Biochemist: The target is a carboxymuconolactone decarboxylase-like domain-containing protein: MTSVNLGEQHPSVYQNLMMLDAGVKAALETAGVDPLLVELVKIRVSQLNGCAFCLRLHTRAALAKGESADRLAVVAAWWESQYFSDKERAALALAEQVTALAVPDRRAWDDGSLTDVQVSAIGWLATVMNAWNRVAITSHYPVAP

The starting design is a 63-residue minibinder: SDEKLREAFDRFLKERKESGNNVDISDDGFDLFKDFVKVLPNFDIDDEEDARKAFDQFINFFF

Predicted complex (target, then binder):
């Protein structure tokens, strides 16, 4: 046995995660968070957790929404690039803090670029994306050409 | 098969556009849908209700 698929074993638990994801999507929309920024956060979290399935999926989703290849190429080193606005930089920093939990500068993202509701929605986004990464990795989701 | 999945995708997308629930999907939309359904528990492309539910979940998840 090469792997256990969490969704196949517990489909109702998988569906509950889908419903949580839908609630976070609604919160992001209400908070006015740009859909492209949502994908950037998902990609960055997936890079940090090493989830190949989620990386390819959300890279495709970002491109489908009109994101540029150049921005995607450098998002892993976003702090070294002028491609990202203050708002995008704050969101990415927050997502990294949520993912790592041991970030030395606990307020690197708190520069006023995001409203409180945006901080909360992006924090939930990063949290749910971490859950999806773990489901995909633990379930050994295939990433074939 | 990819052919059945493509036919369903195209049909559901057309129905959505005709009903006024437009979704802006780029050229990669089918590939994305294909990746999405591969990880859905208990998915059966030959069950029309299941295929339609999967498409609706896909749209909500990404768009």
């Amino acid at each position: 046995m090469t792997s256990v698929n969490l969704g196949e074993q517990h489909p109702s638990v998988y569906q509950n995660l889908m419903m949580l994801d839908a609630g976070v999507k609604a919160a992001l929309e209400t908070a006015g968070v740009d859909p492209l920024l949502v994908e950037l956060v998902k990609i960055r979290v997936s890079q940090l957790n090493g989830c190949a399935f989620c990386l390819r999926l959300h890279t495709r989703a970002a491109l489908a929404k009109g994101e540029s290849a150049d921005r995607l190429a450098v998002v892993a080193a976003w702090w070294e690039s002028q491609y990202f606005s203050d708002k995008e930089r704050a969101a990415l920093a927050l997502a990294e803090q949520v993912t790592a939990l041991a970030v030395p500068d606990r307020r690197a993202w708190d520069d006023g670029s995001l409203t409180d509701v945006q901080v909360s929605a992006i924090g939930w986004l990063a949290t749910v994306m971490n859950a999806w990464n773990r489901v995909a990795i633990t379930s050994h989701y295939p990433v074939a050409p | 098969s990819d052919e059945k999945l493509r036919e369903a995708f195209d049909r559901f997308l057309k129905e959505r556009k005709e009903s006024g629930n437009n979704v802006d999907i780029s050229d990669d939309g089918f590939d994305l849908f294909k990746d999405f359904v591969k990880v859905l528990p208990n998915f059966d492309i030959d069950d029309e209700e299941d295929a339609r539910k999967a498409f609706d979940q896909f749209i909500n998840f990404f768009f």

Where do they meet?

Structural biologist: On a mostly helical target surface, where hydrophobic M18, F53 and L57 lie near positively charged R56, R60 and K65. The binder covers it with helix 2, the following loop, helix 3 and its tail. All structures and binding outcomes here are computed, with nothing measured in an assay.

Biochemist: Each trial alters the best binder so far, the parent. What does D35P+L40A do?

Structural biologist: Binder D35, in helix 2, forms salt bridges with target R56 and R60, while loop residue L40 grazes target Y14. Computed binding goes down, and the parent stays. The variant cannot be placed reliably, but proline removes the charge and a backbone hydrogen bond donor, so it may disturb both interface and helix.

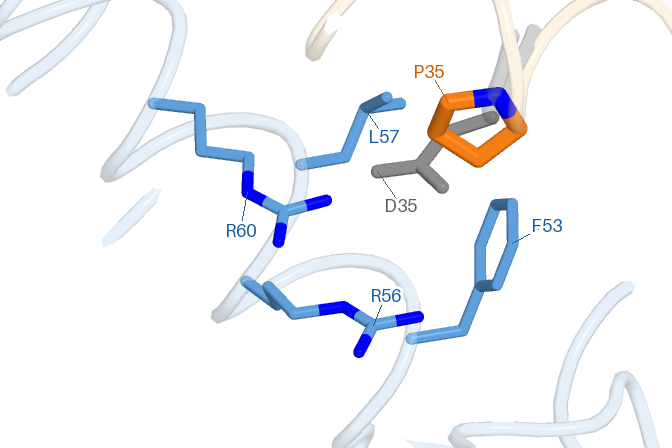
D35P overlaid on the parent's pose near target R56 and R60, with the old side chain gray, the new one orange and target residues blue. Here and below, any dashes link polar atoms that lie close in one sampled model; only those that persist from model to model count as bonds in the text.

Biochemist: What about L32N+V39L?

Structural biologist: Both are in helix 2, L32 against target L57 and A61, and V39 against target F53 and Y141. The variant is a much poorer predicted binder and is dropped. Its contacts are uncertain; asparagine may be too polar for its patch, or leucine too long for valine's space.

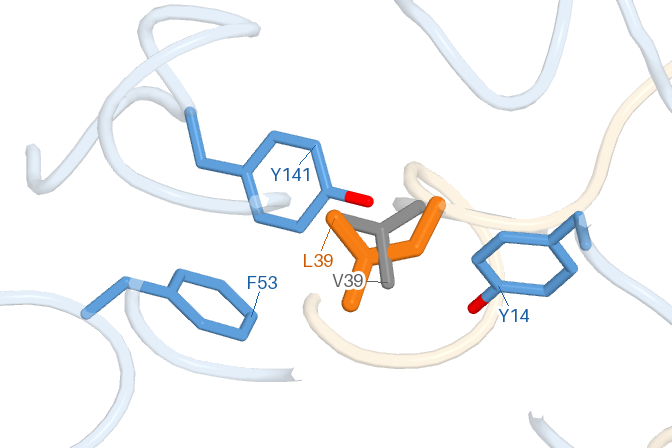
V39L with target Y14, F53 and Y141.

Biochemist: And K38S?

Structural biologist: Binder K38, in helix 2, has no lasting contact with the target. Computed binding goes up sharply, making this the parent. The serine brushes target F53, and binder D35 gains contact with target L57. Those small gains hardly explain the effect; perhaps removing a long, positive side chain eases the approach to the target's arginines.

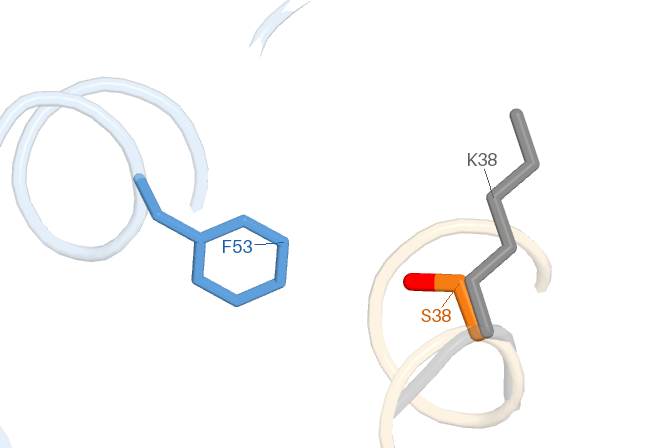
K38S with target F53.

Biochemist: How does L32F+V39D fare?

Structural biologist: Binder L32 now rests on target L57, R60 and A61, and V39 still meets target F53 and Y141. Computed binding goes down steeply, so neither change is kept. No dependable pose emerges. Burying aspartate against aromatic rings is probably costly, and phenylalanine may crowd its neighbours.

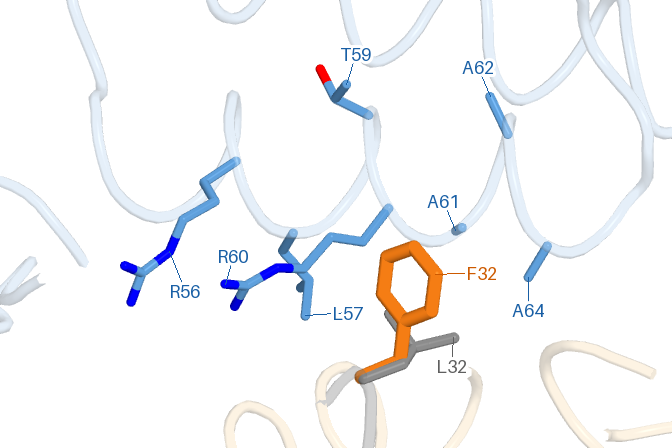
L32F overlaid on the parent's pose near target L57, R60 and A61.

Biochemist: What happens with F36R?

Structural biologist: Binder F36, in helix 2, lies against target M18. Arginine makes a far poorer predicted binder, and the parent stands. The new contacts are unresolved, but this single change suggests that the target's methionine needs a nonpolar partner.

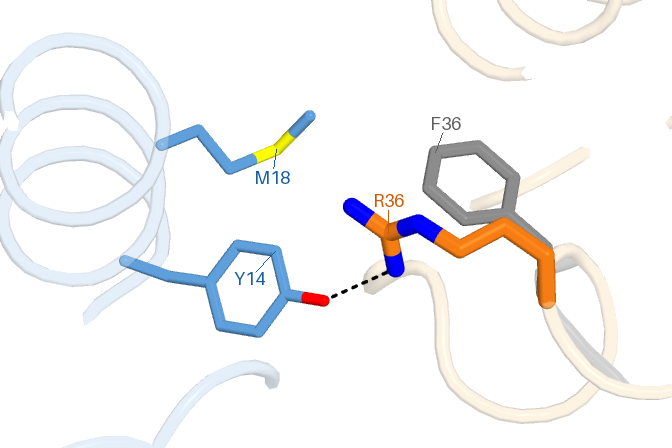
F36R with target Y14 and M18.

Biochemist: And L32S+F36I+V39T+N42Y?

Structural biologist: The first three positions cover target L57, M18 and F53, respectively, while loop residue N42 just reaches target P11. Computed binding goes down, and the set is discarded. In a shifted pose, binder T39 keeps valine's partners and Y42 hydrogen-bonds to target E8, but binder S32 and I36 make only glancing contacts. Binder P41 also leaves target G7 and P11. The lost packing probably outweighs the gains.

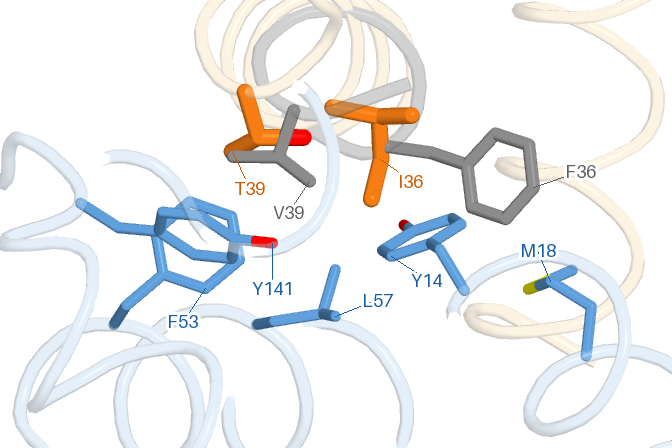
V39T and F36I with target M18, F53, L57 and Y141.

Biochemist: What comes of D31A+D35H+L40M+P41S?

Structural biologist: In helix 2, D31 touches target R60 and D35 pairs with both arginines. In the loop, L40 skims target Y14 and Q15, and P41 nestles against target G7, P11 and Y14. This is a much poorer predicted binder, so the parent remains. There is no trustworthy pose, though losing the salt bridges or the proline could each contribute.

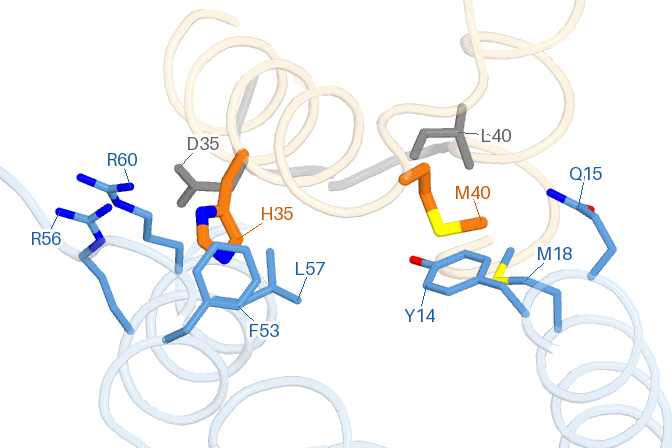
D35H and L40M overlaid on the parent's pose near target Y14, Q15, R56 and R60.

Biochemist: What does N22D do?

Structural biologist: Binder N22 sits in a loop without a regular target partner. Computed binding is essentially unchanged, and the change is not kept. The aspartate finds no partner either, which probably explains the indifference, although binder S26 settles against target A64.

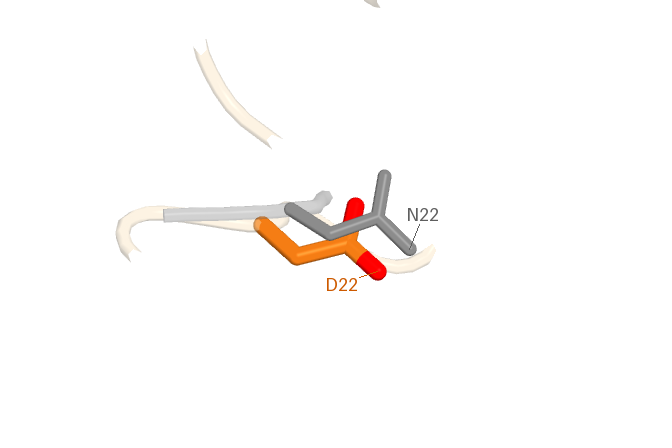
N22D, with no target residue close enough to draw.

Biochemist: And S26A+S38A+L40F+N60I?

Structural biologist: All four binder residues make light contacts: S26 with target A64, S38 with target F53, L40 with target Y14 and Q15, and helix 3's N60 with target A22 and K25. Computed binding goes down a long way, leaving the parent in place. Without a reliable pose, the contacts do not explain why.

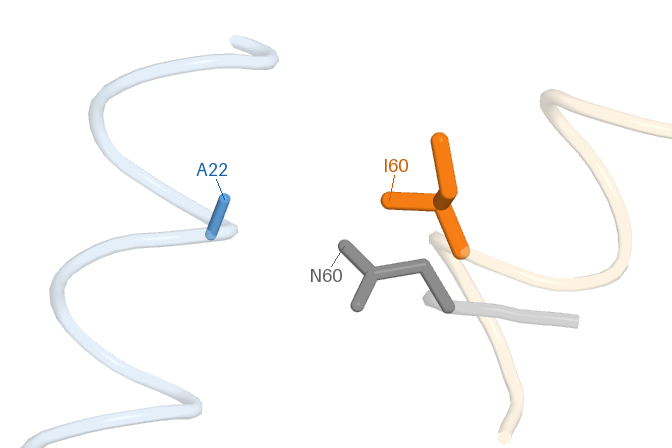
N60I with target A22.

Biochemist: How about L32I+K34E+L40M+F61W?

Structural biologist: Binder F61, in helix 3, lies on target M18, D21 and W132. Binder L32 meets target L57, R60 and A61, L40 grazes target Y14 and Q15, and helix 2's K34 has no stable partner. The result is a better predicted binder and becomes the parent.

Binder W61 now lies against target L57 and H58, while its neighbour F62 trades target L57 for packing against target A64 and K65. Binder I32 keeps target R60, M40 brushes target Y14, E34 stays free, and Q57 loses its hydrogen bond to target Q15. The larger ring may fit better, and glutamate may suit the positive surface, but no change is tested alone.

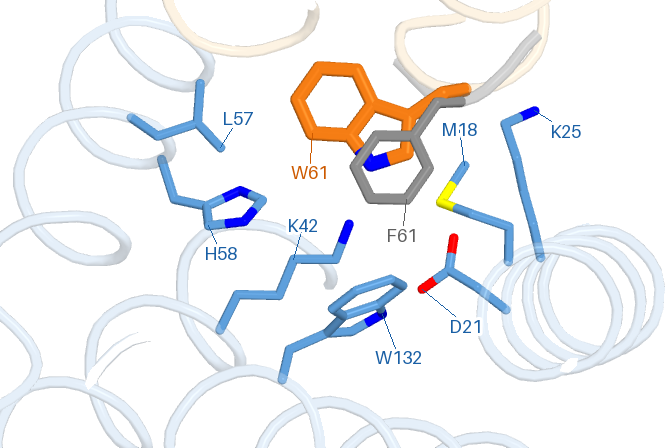
F61W with target M18, D21, L57, H58 and W132.

Biochemist: What does P41S do by itself?

Structural biologist: The binder's proline still sits against target G7, P11 and Y14. With serine, computed binding goes down heavily, so proline stays. The variant has no convincing placement. Proline's ring probably supplies a nonpolar contact while holding the loop in shape.

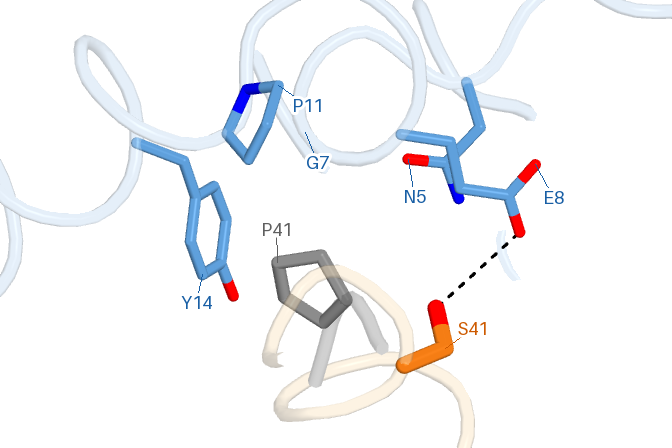
P41S with target G7, P11 and Y14.

Biochemist: And D35A?

Structural biologist: Binder D35 bridges target R56 and R60 and now touches target F53. Alanine gives a much poorer predicted binder and is rejected. It still reaches target F53, but the salt bridges vanish and the pose moves, separating binder F36 from target M18 and binder P41 from target P11. The charge pairing appears to hold helix 2 in register.

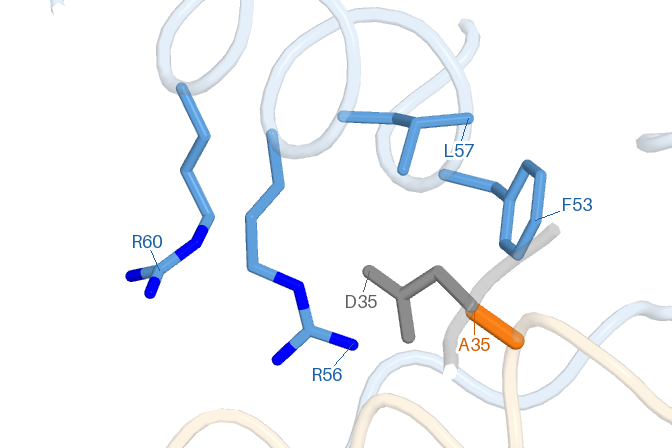
D35A with target F53, R56, L57 and R60.

Biochemist: What follows from D31Y+V39F?

Structural biologist: Binder D31 leans on target R60, and V39 on target F53 and Y141. Computed binding goes down greatly, and the parent is retained. Binder Y31 finds no steady partner, while F39 meets target F53 and W132 and makes a backbone hydrogen bond with target Y14. The binder shifts, breaking its D35 salt bridge to target R60. The bulky phenylalanine may push the helix out of position.

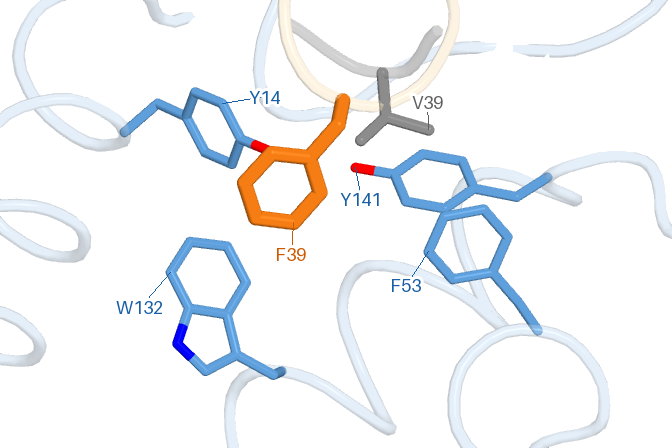
V39F with target Y14, F53, W132 and Y141.

Biochemist: What about F36Y+Q57F+N60L+F62V?

Structural biologist: Binder F36 and Q57 both touch target M18. In helix 3, N60 and F62 make backbone hydrogen bonds with target K25 and K65, respectively, and the F62 ring covers target A61, A64 and K65. The variant is a far poorer predicted binder and is set aside. Both hydrogen bonds survive, binder F57 meets target M18, and L60 lies against target A22 and K25. However, binder V62 loses the ring's packing and Y36 only skims target M18, which may account for the decline.

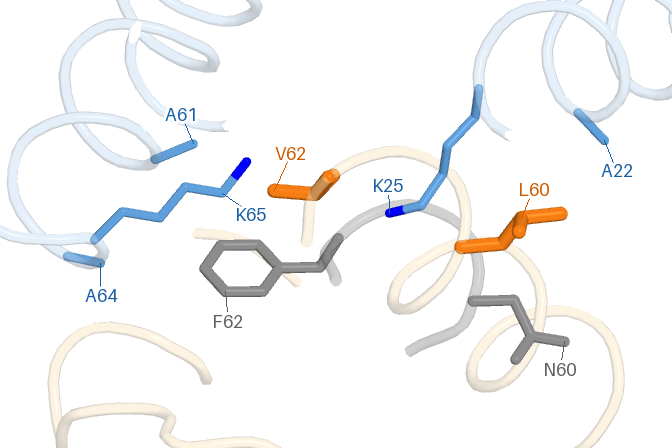
F62V and N60L with target A22, K25, A61, A64 and K65.

Biochemist: And F36Y+F62Y?

Structural biologist: This adds a hydroxyl to two binder rings, one on target M18 and one on target A61, A64 and K65. Computed binding goes down, so both phenylalanines stay. The tyrosines keep those contacts except target A64. Partly burying a hydroxyl may carry a cost at either position.

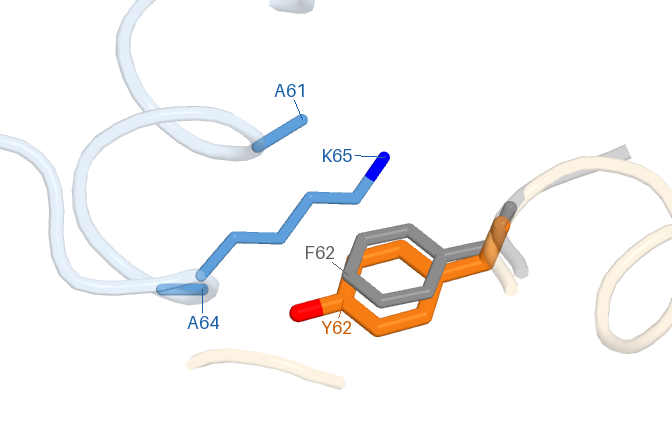
F62Y with target A61, A64 and K65.

Biochemist: How does D35N+F36T+V39Y+F62V turn out?

Structural biologist: These binder positions engage, in order, the target's arginine pair, its M18, its F53 and Y141, and its patch around A64. Computed binding goes down markedly, and nothing carries forward. No pose is dependable; lost charge, reduced packing and crowding at position 39 could all contribute.

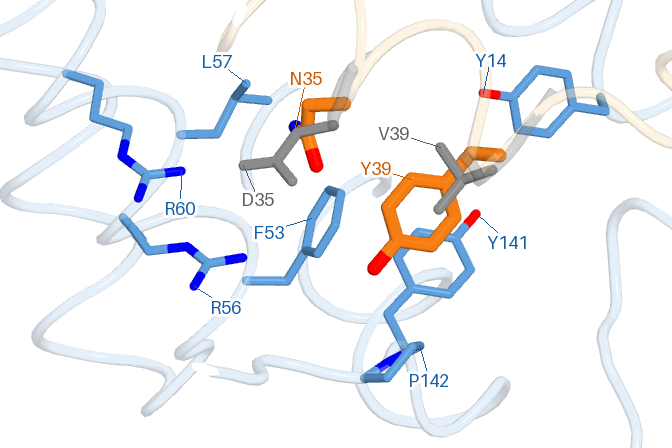
V39Y and D35N overlaid on the parent's pose near target F53, R56, R60 and Y141.

Biochemist: What happens with D28L+N60D?

Structural biologist: Binder D28, in helix 2, makes no consistent target contact, while N60 has its backbone hydrogen bond with target K25. The pair gives a better predicted binder, which becomes the parent. Binder L28 lies against target R60, L63 and A64, whereas D60 only grazes target K25. Leucine's added nonpolar contact is a plausible cause, though aspartate near a lysine may also help.

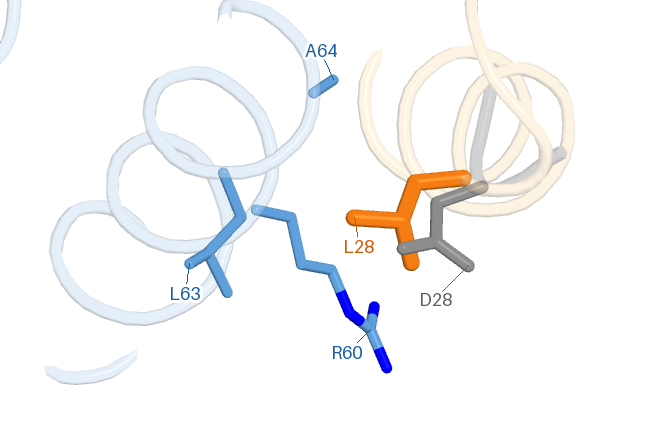
D28L with target R60, L63 and A64.

Biochemist: And S26G+N42V?

Structural biologist: Both are in binder loops, S26 resting on target A64 and N42 lightly touching target P11. Computed binding goes down sharply, and the parent holds. Neither replacement keeps a steady contact, and the binder shifts, parting its L28, I32 and F36 from target L63, R60 and M18, respectively. Flexible glycine or branched valine may reshape the loops that position helix 2.

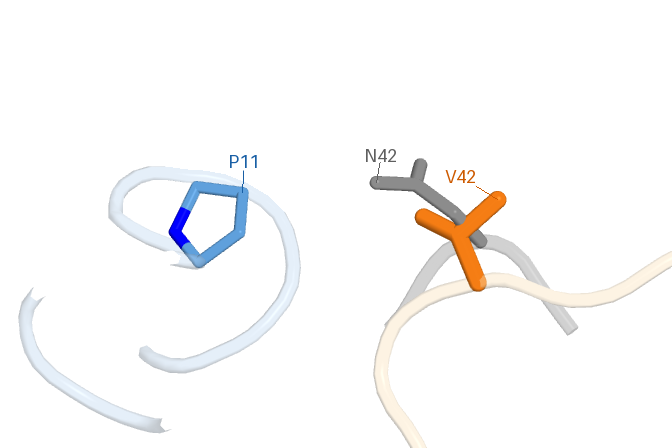
N42V with target P11.

Biochemist: Which design comes out best overall?

Structural biologist: The one carrying D28L+L32I+K34E+K38S+L40M+N60D+F61W. It has a confidently modelled interface and is a far better predicted binder than the start: SDEKLREAFDRFLKERKESGNNVDISDLGFDIFEDFVSVMPNFDIDDEEDARKAFDQFIDWFF

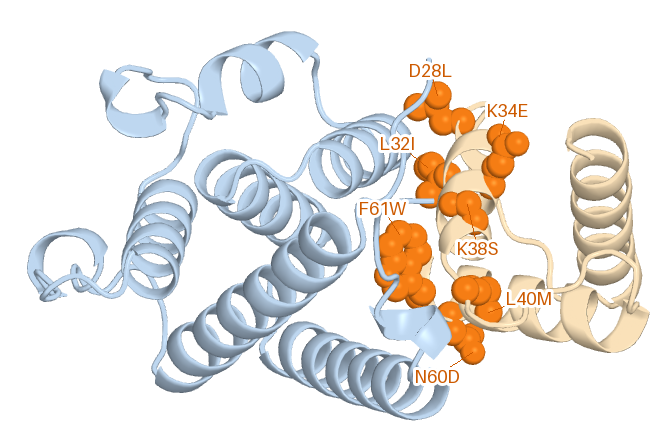
The final complex, with the target pale blue, the binder pale orange and side chains that differ from the start as orange spheres.

Biochemist: So what does this target want from a binder?

Structural biologist: The single changes give the clearest guidance. The predictions favor aspartate at binder position 35 for target R56 and R60, phenylalanine at 36 for target M18, proline at 41 for target G7, P11 and Y14, and small serine over lysine at 38.

Combined changes give less certain support for compact valine at 39 against target F53 and Y141, and aliphatic side chains at 28 and 32 around target R60. In helix 3, they favor tryptophan at 61 for target L57 and H58, and phenylalanine at 62 for target A61, A64 and K65.

The predictions argue against removing the binder's charge at 35, putting arginine at 36 or giving up proline at 41. More tentatively, they disfavor bulk or charge at 39, a small side chain at 62, tyrosines at both 36 and 62, and changes that may reshape the loops flanking helix 2.